# Fitting a nanobody to a helix and a strand of a STAS domain

A protein surface that mixes oily side chains with charged ones asks two things of a binder: cover the hydrocarbon snugly, and leave the charges with partners or with water. This site, on a STAS domain-containing protein from Actinomycetota, posed that problem. A helix offered leucine, isoleucine and arginine, a neighbouring strand offered valines, tryptophan and backbone hydrogen bonds, and acidic residues lay nearby.

The target sequence: MRSPEAPLPEPVVWALGPGLARADIPGLCDRLEILLDAVDGVVEFDVSAVHRPDAVTVDALARLHLAARRRGRRIQISGASPGLVALLSLIGLADVLPLR

The starting nanobody, 116 residues long: QVQLQESGGGLVQPGGSLRLSCAASGDVSSILLLGWYRQSPGKQRELVATIDREDEAVHVYSVKGRFTISRENAKNAWYLQMNSLKPEDTGVYYCHATIRGGRQSWGQGTQVTVSS

Predicted structure:
């Protein structure tokens, strides 16, 4: 919690690499939870390296969102390709994940 | 317990570079997250960058593209490469570790001064 006089914490940027596997998602969520306990700002996932988004990508983003929400925190997404935006919209996640 | 020792601070001109180092000793296997924080004159201590056990790094916007956190597993050390330094980067830089169980460890701090 910050005082009214303090600057807002800067977002932190986490670049997701290509080649995310379904088996990686639980560990990714655990590491996000550790990060959220250490930092105050929004965690932004830069997904510009994800050139061929798929159901694993969408699953990962959904589960990261849920992990943050359980802690009363938020994530945001940057660098999403039009293909990824379309996938998120198809399953209804675009309404709950702030895209930057 | 985990002990942290920083090195590498100093005086540098705008546009210059510095490399900070942090060495960890003690129960290093208990470290979950490694990081750098800074405290500028008149401000609260703030995060700069973190790196986790899987070498995933995050940086705040103001240093993204200029600063890079990295880790050397064999030496239980992590680094902050600071390029394109600005006067606004002036402050005391602390290395930090998040420990299993929620405890934290801090280094003593190293001064970075960016001035003509």
């Amino acid at each position: 919690m910050r005082s009214p006089e303090a600057p807002l914490p800067e977002p932190v940027v986490w670049a997701l690499g290509p080649g995310l596997a379904r088996a990686d998602i639980p560990g990714l969520c655990d590491r996000l939870e550790i990060l959220l306990d250490a930092v105050d700002g929004v965690v932004e996932f830069d997904v510009s390296a994800v050139h061929r988004p798929d159901a694993v990508t969408v699953d990962a983003l959904a589960r990261l969102h849920l992990a943050a929400r359980r802690r009363g925190r938020r994530i945001q997404i940057s660098g999403a390709s039009p293909g990824l935006v379309a996938l998120l919209s198809l399953i209804g996640l675009a309404d709950v994940l702030p895209l930057r | 317990q985990v002990q942290l020792q920083e090195s590498g601070g100093g005086l540098v001109q705008p546009g210059g570079s510095l490399r900070l180092s942090c060495a960890a000793s003690g129960d290093v296997s208990s470290i979950l997250l490694l990081g750098w924080y800074r405290q500028s004159p008149g401000k609260q201590r703030e995060l700069v960058a973190t790196i986790d056990r899987e070498d995933e790094a995050v940086h705040v916007y103001s240093v993204k593209g200029r600063f890079t956190i990295s880790r050397e597993n064999a030496k239980n050390a992590w680094y902050l490469q600071m390029n394109s330094l600005k006067p606004e980067d002036t402050g005391v830089y602390y290395c930090h570790a998040t420990i299993r169980g929620g405890r934290q460890s801090w280094g003593q701090g190293t001064q970075v001064t960016v001035s003509s």

All structures and binding effects here were computed, and none was measured. Residues are numbered sequentially along each chain, without an antibody numbering scheme. Each mutant was built on the best design so far, the baseline, and compared with it.

## 1. Positions 59 and 101

Here's my read on changing histidine 59 to isoleucine and glycine 101 to arginine: a predicted gain in affinity. In CDR2, residue 59 kept its backbone-to-backbone hydrogen bond with target Val13, a bond that needs no particular side chain. Residue 101, in CDR3, had no persistent target contact before or after. The contacts did not explain the gain, and neither substitution could be credited alone. Both entered the baseline.

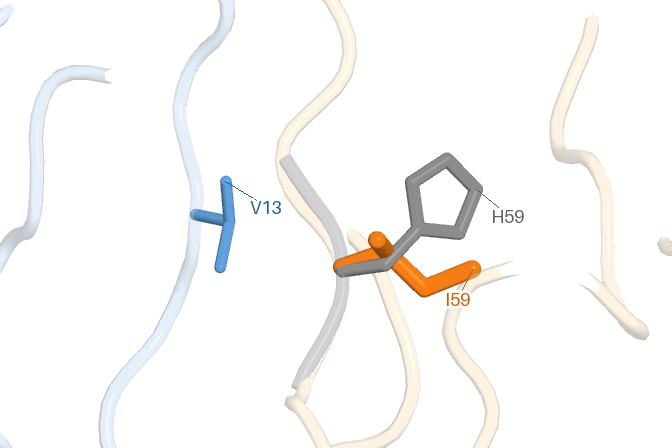
Histidine 59 to isoleucine beside target Val13, with the old side chain gray, the new one orange and the target blue. These views use one predicted model apiece and draw its polar contacts as dashes; the description keeps to bonds found in a majority of the models.

## 2. Position 52

With aspartate 52 changed to asparagine, predicted target engagement fell far below the baseline. Asp52, in CDR2, had rested against target Arg31 and formed a salt bridge with it. Asparagine has a similar shape but no charge, and the mutant could not be placed reliably on the target. This baseline apparently depended on that charge pair.

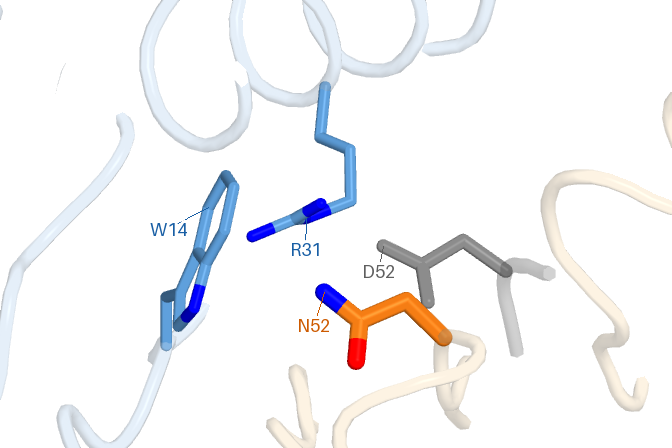
Aspartate 52 to asparagine, with target Trp14 and Arg31.

## 3. Position 54

Changing glutamate 54 to threonine greatly weakened predicted binding. This CDR2 glutamate had also lain against target Arg31, though without a salt bridge, and the mutant had no dependable binding mode. Threonine is shorter and neutral, so it may have lost both reach and a general attraction to the arginine.

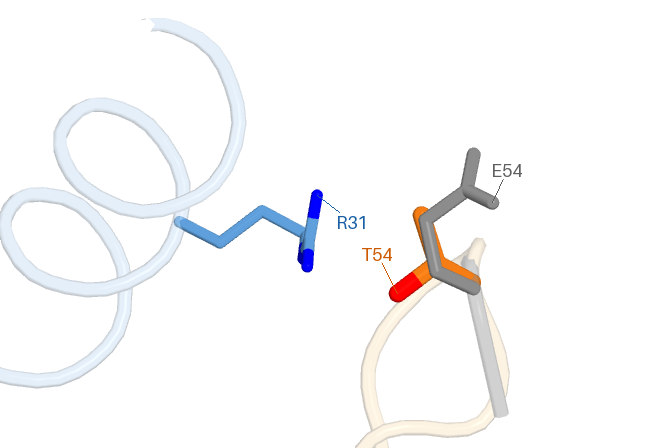
Glutamate 54 to threonine, overlaid on the earlier pose near target Arg31.

## 4. Position 33

My read on leucine 33 to phenylalanine: a large loss in predicted affinity. Leu33, in CDR1, had nestled against Ile34 and Leu35 on the target helix. The mutant's placement was uncertain. Phenylalanine is also hydrophobic, so its larger, flat ring was the likelier problem.

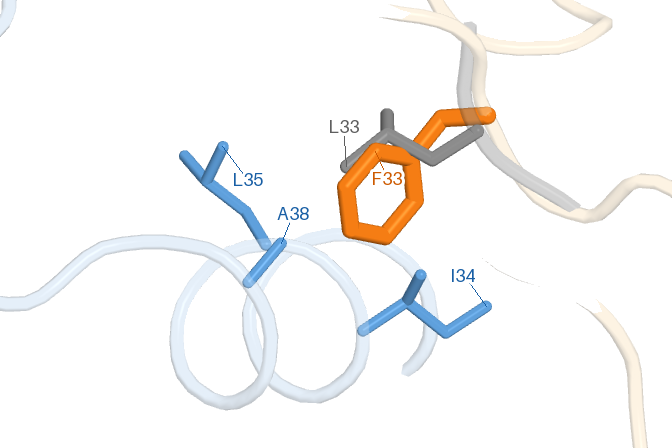
Leucine 33 to phenylalanine, overlaid on the earlier pose with target Ile34, Leu35 and Ala38.

## 5. Positions 54 and 59

Glutamate 54 to asparagine, together with isoleucine 59 to valine, sharply reduced predicted engagement. Residue 54 left target Arg31, residue 59 lost its backbone bond to target Val13, and binder Glu56 lost its hydrogen bond to target Trp14. CDR2 seemed to have come loose, though either substitution could have been responsible.

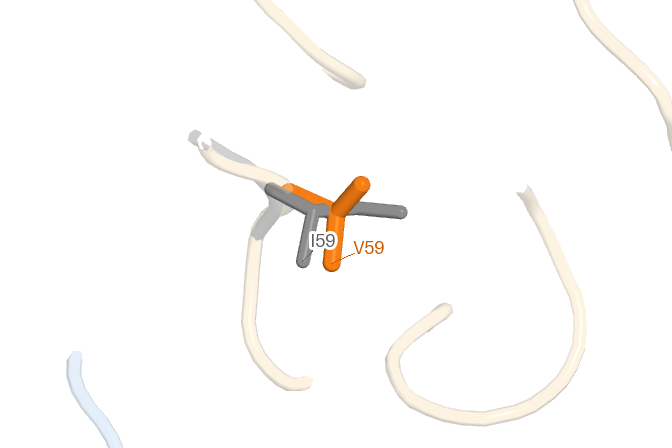
Isoleucine 59 to valine, with the old binder overlaid on the new pose and no target residue near enough to draw.

## 6. Positions 52 and 58

Changing aspartate 52 to glutamate and valine 58 to leucine weakened modelled binding severely. Val58, in CDR2, had touched target Val12, Trp14 and Leu35, where strand meets helix, while Asp52 held target Arg31. No convincing complex emerged. Each substitution added a carbon, so crowding was plausible at either position.

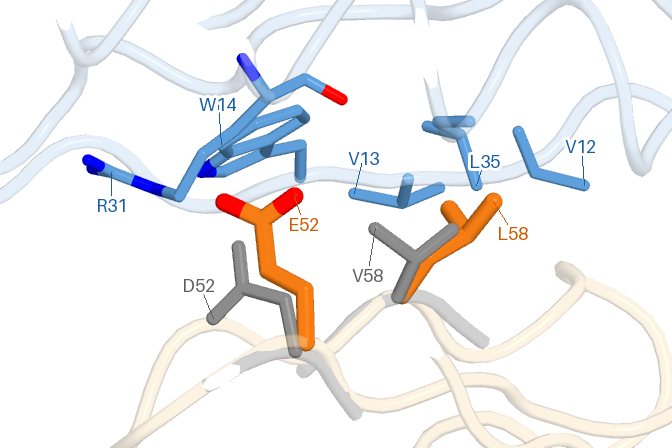
Valine 58 to leucine and aspartate 52 to glutamate, overlaid on the earlier pose with target Val12, Val13, Trp14, Arg31 and Leu35.

## 7. Position 52

For aspartate 52 to glutamate alone, my read was a large loss in expected affinity. The charge remained, yet the complex was again poorly defined, suggesting that the pairing with target Arg31 was sensitive to side-chain length. This substitution could account for the previous result by itself, leaving Leu58 unjudged.

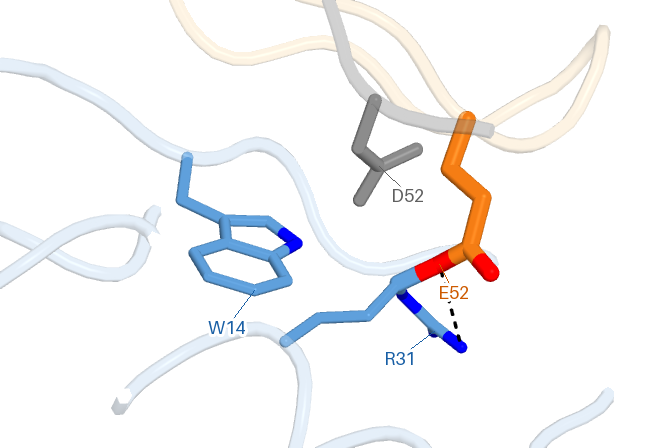
Aspartate 52 to glutamate, with target Trp14 and Arg31.

## 8. Position 58

Valine 58 to alanine improved predicted engagement over the baseline. Alanine kept the contact with target Trp14 but gave up Val12 and Leu35. Elsewhere, binder Glu56 gained a salt bridge with target Arg31 and binder Val60 reached target Val12, while binder Tyr61 stopped packing against target Glu10. The smaller side chain may have let its neighbours settle more favorably. Ala58 joined the baseline.

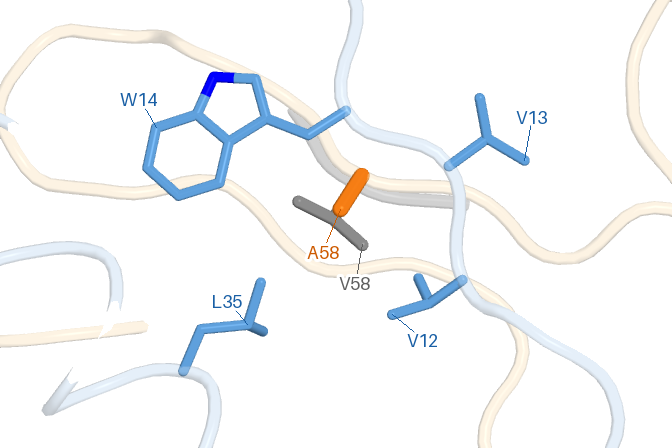
Valine 58 to alanine, with target Val12, Val13, Trp14 and Leu35.

## 9. Position 50

Changing threonine 50 to tyrosine was predicted to weaken binding greatly. The compact CDR2 threonine had sat against target Leu35, and the mutant found no reliable orientation. There was probably too little room against the helix for a ring.

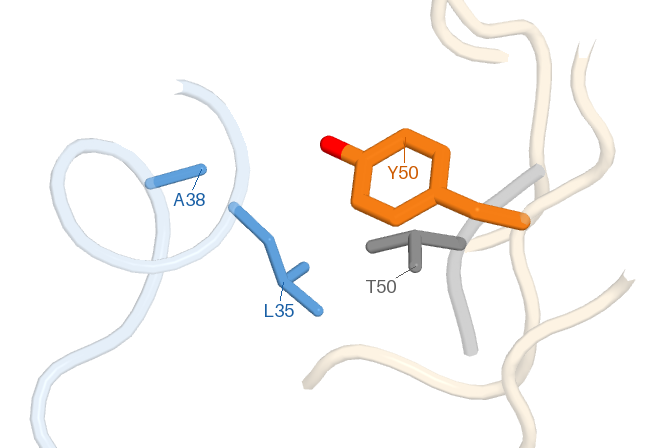
Threonine 50 to tyrosine, with target Leu35 and Ala38.

## 10. Position 32

Here's how I read leucine 32 to tyrosine: a large drop in predicted affinity. Leu32, in CDR1, had made a hydrophobic contact with target Ile34, whereas tyrosine only grazed target Arg31. Binder Tyr61 gained a backbone bond to target Pro11, but binder Leu47 left target Val12 and the bridge from binder Glu56 to Arg31 disappeared. The larger, more polar side chain apparently disturbed the fit well beyond its own position.

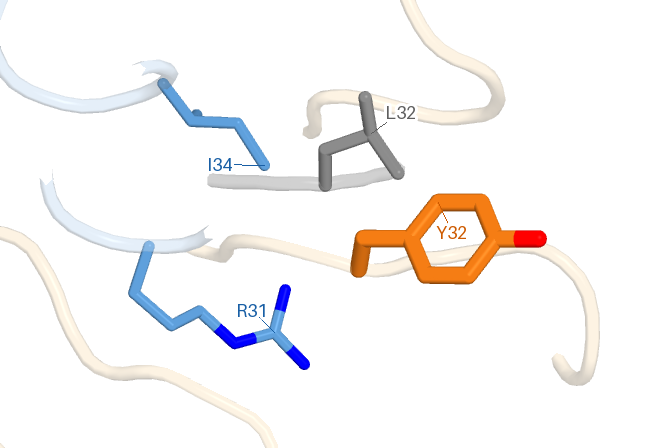
Leucine 32 to tyrosine, with target Arg31 and Ile34.

## 11. Position 33

With leucine 33 changed to glutamine, computed engagement dropped far below the baseline. Glutamine still touched target Ile34 but lost Leu35. Binder Ala58 picked up Leu35 and binder Tyr61 gained the backbone bond to target Pro11, while binder Val60 left target Val12. A polar amide was probably a poor cover for this oily patch.

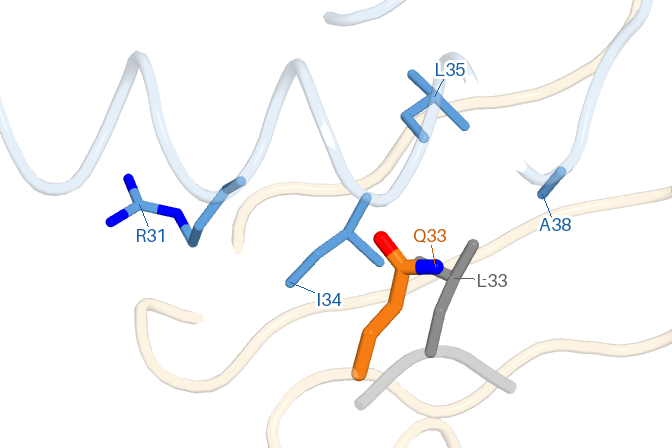
Leucine 33 to glutamine, with target Arg31, Ile34, Leu35 and Ala38.

## 12. Positions 33 and 98

Leucine 33 to lysine, paired with threonine 98 to phenylalanine, greatly weakened predicted binding. Thr98, in CDR3, had only brushed target Ile34 and Ala38, and the mutant had no trustworthy pose. A charge facing target Ile34 and Leu35 would be costly, but the new ring might also have interfered.

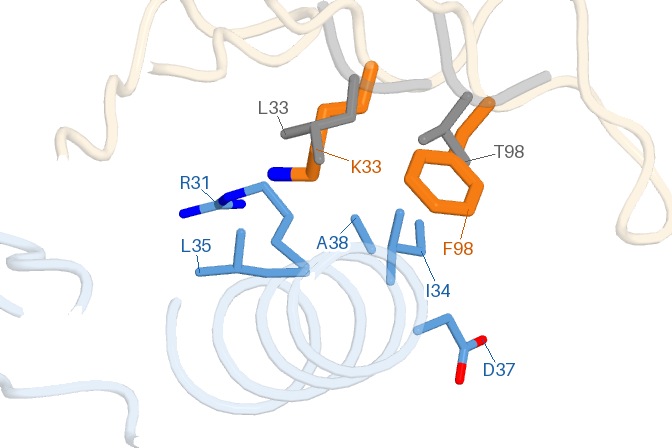
Leucine 33 to lysine and threonine 98 to phenylalanine, with target Arg31, Ile34, Leu35, Asp37 and Ala38.

## 13. Positions 33 and 52

My read on leucine 33 to phenylalanine plus aspartate 52 to glutamate: a steep loss in modelled affinity. Glu52 preserved the salt bridge with target Arg31, and Phe33 touched target Arg31 and Ile34 but no longer Leu35. Binder Ala57 and Tyr61 gained backbone bonds to target Ala15 and Pro11, respectively.

However, binder Leu32 left target Ile34, binder Leu47 left target Val12, and binder Tyr37 lost its hydrogen bond to the backbone of target Ala38. The nanobody seemed to have shifted, trading hydrophobic fit for strand pairing.

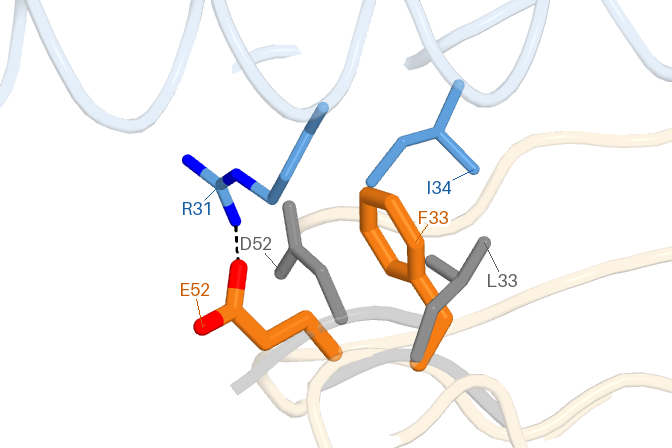
Leucine 33 to phenylalanine and aspartate 52 to glutamate, with the old binder overlaid on the new pose beside target Arg31 and Ile34.

## 14. Position 52

On the current baseline, aspartate 52 to asparagine improved predicted engagement. Asn52 gave up the salt bridge and only lightly touched target Trp14 and Arg31. Binder Glu56 now packed against Arg31 and lost its hydrogen bond to Trp14.

Mutant 2 had tested the same substitution with the opposite result, and the only difference in sequence was Ala58. With Glu56 now pairing with the arginine, the charge at 52 may have become dispensable, and removing it may have eased repulsion among the loop's acids. Asn52 was carried forward.

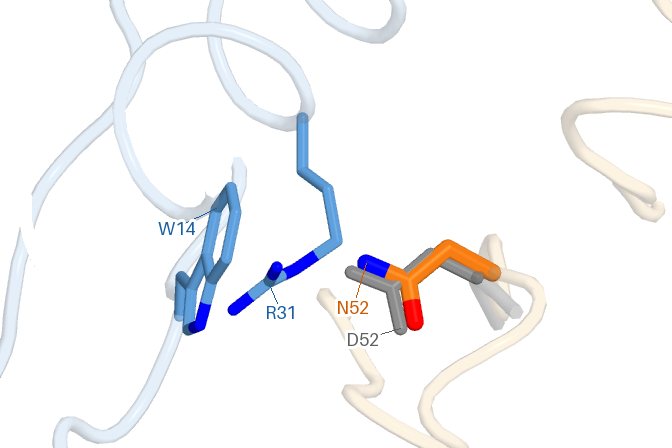
Aspartate 52 to asparagine, with target Trp14 and Arg31.

## 15. Positions 54 and 98

Changing glutamate 54 to serine and threonine 98 to glutamine weakened predicted binding. Ser54 still touched target Arg31, Gln98 only skimmed target Ala38, and binder Tyr61 gained a hydrogen bond to target Arg100. Losing another negative charge near Arg31 could explain the decline, although the two substitutions were not separated.

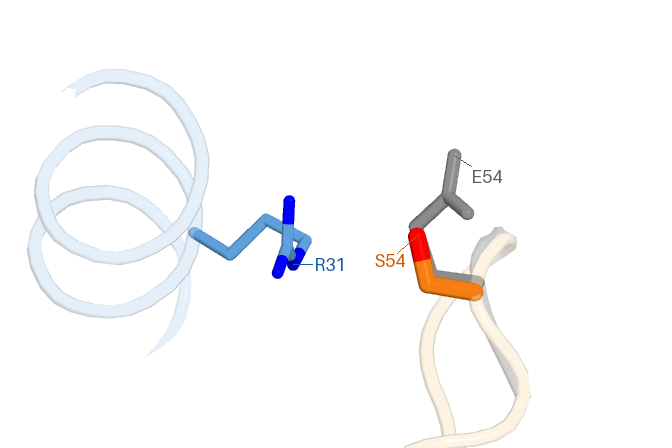
Glutamate 54 to serine, with target Arg31.

## 16. Position 50

I read threonine 50 to arginine as a large loss in predicted affinity. Threonine's contact with target Leu35 gave way to an uncertain binding mode. As with tyrosine, bulk was the likely obstacle, here compounded by a charge facing hydrocarbon.

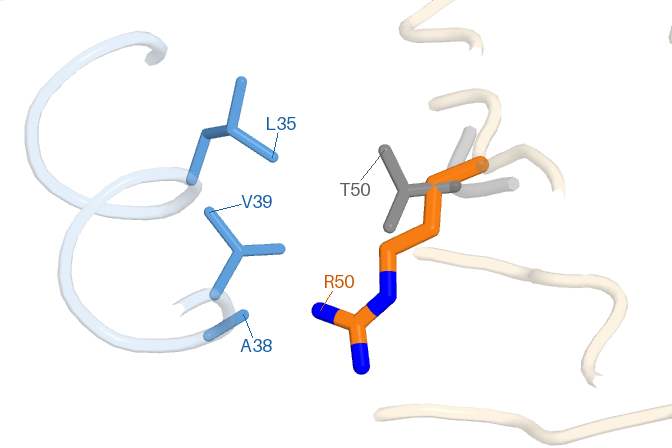
Threonine 50 to arginine, with target Leu35, Ala38 and Val39.

## What the target wants

The best design was mutant 14, carrying Asn52, Ala58, Ile59 and Arg101. Its predicted binding was far better than the starting nanobody's, and its interface was modelled with confidence.

The final sequence: QVQLQESGGGLVQPGGSLRLSCAASGDVSSILLLGWYRQSPGKQRELVATINREDEAAIVYSVKGRFTISRENAKNAWYLQMNSLKPEDTGVYYCHATIRRGRQSWGQGTQVTVSS

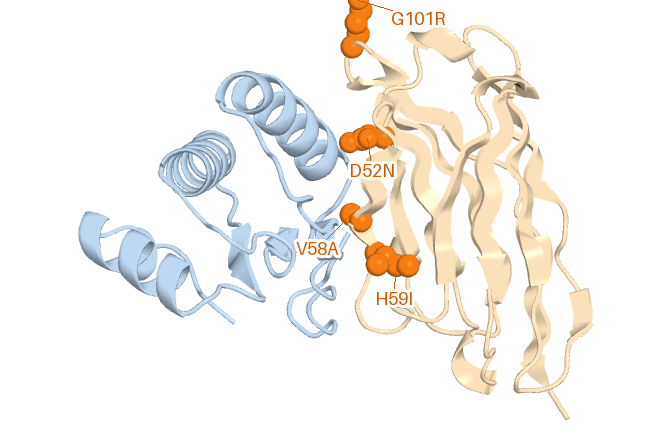
The final complex, with the target pale blue, the binder pale orange and the side chains that differ from the start as orange spheres.

Against target Ile34 and Leu35, the predictions favored keeping binder Leu32, Leu33 and the compact Thr50. Every mutant that put an aromatic, amide or charged side chain at these positions fared much worse.

Around target Arg31, they favored Glu54 alongside the arginine and Glu56 forming the salt bridge. At binder position 52, aspartate was preferred with Val58 and asparagine with Ala58, while the longer glutamate never helped.

Along the target strand, they favored a small alanine at binder position 58, against Val12 and Trp14, and a backbone bond from Ile59 to Val13. The final model also drew on untested framework residues: binder Tyr37 bonded to target Ala38, Leu47 and Val60 covered target Val12, and Tyr61 and Ser62 bonded to target Glu10, with Tyr61 also reaching target Glu44.

Overall, the predictions favored modest hydrophobic side chains on the helix, acidic partners for its arginine and close backbone pairing with the strand, and they argued against adding bulk at these contacts.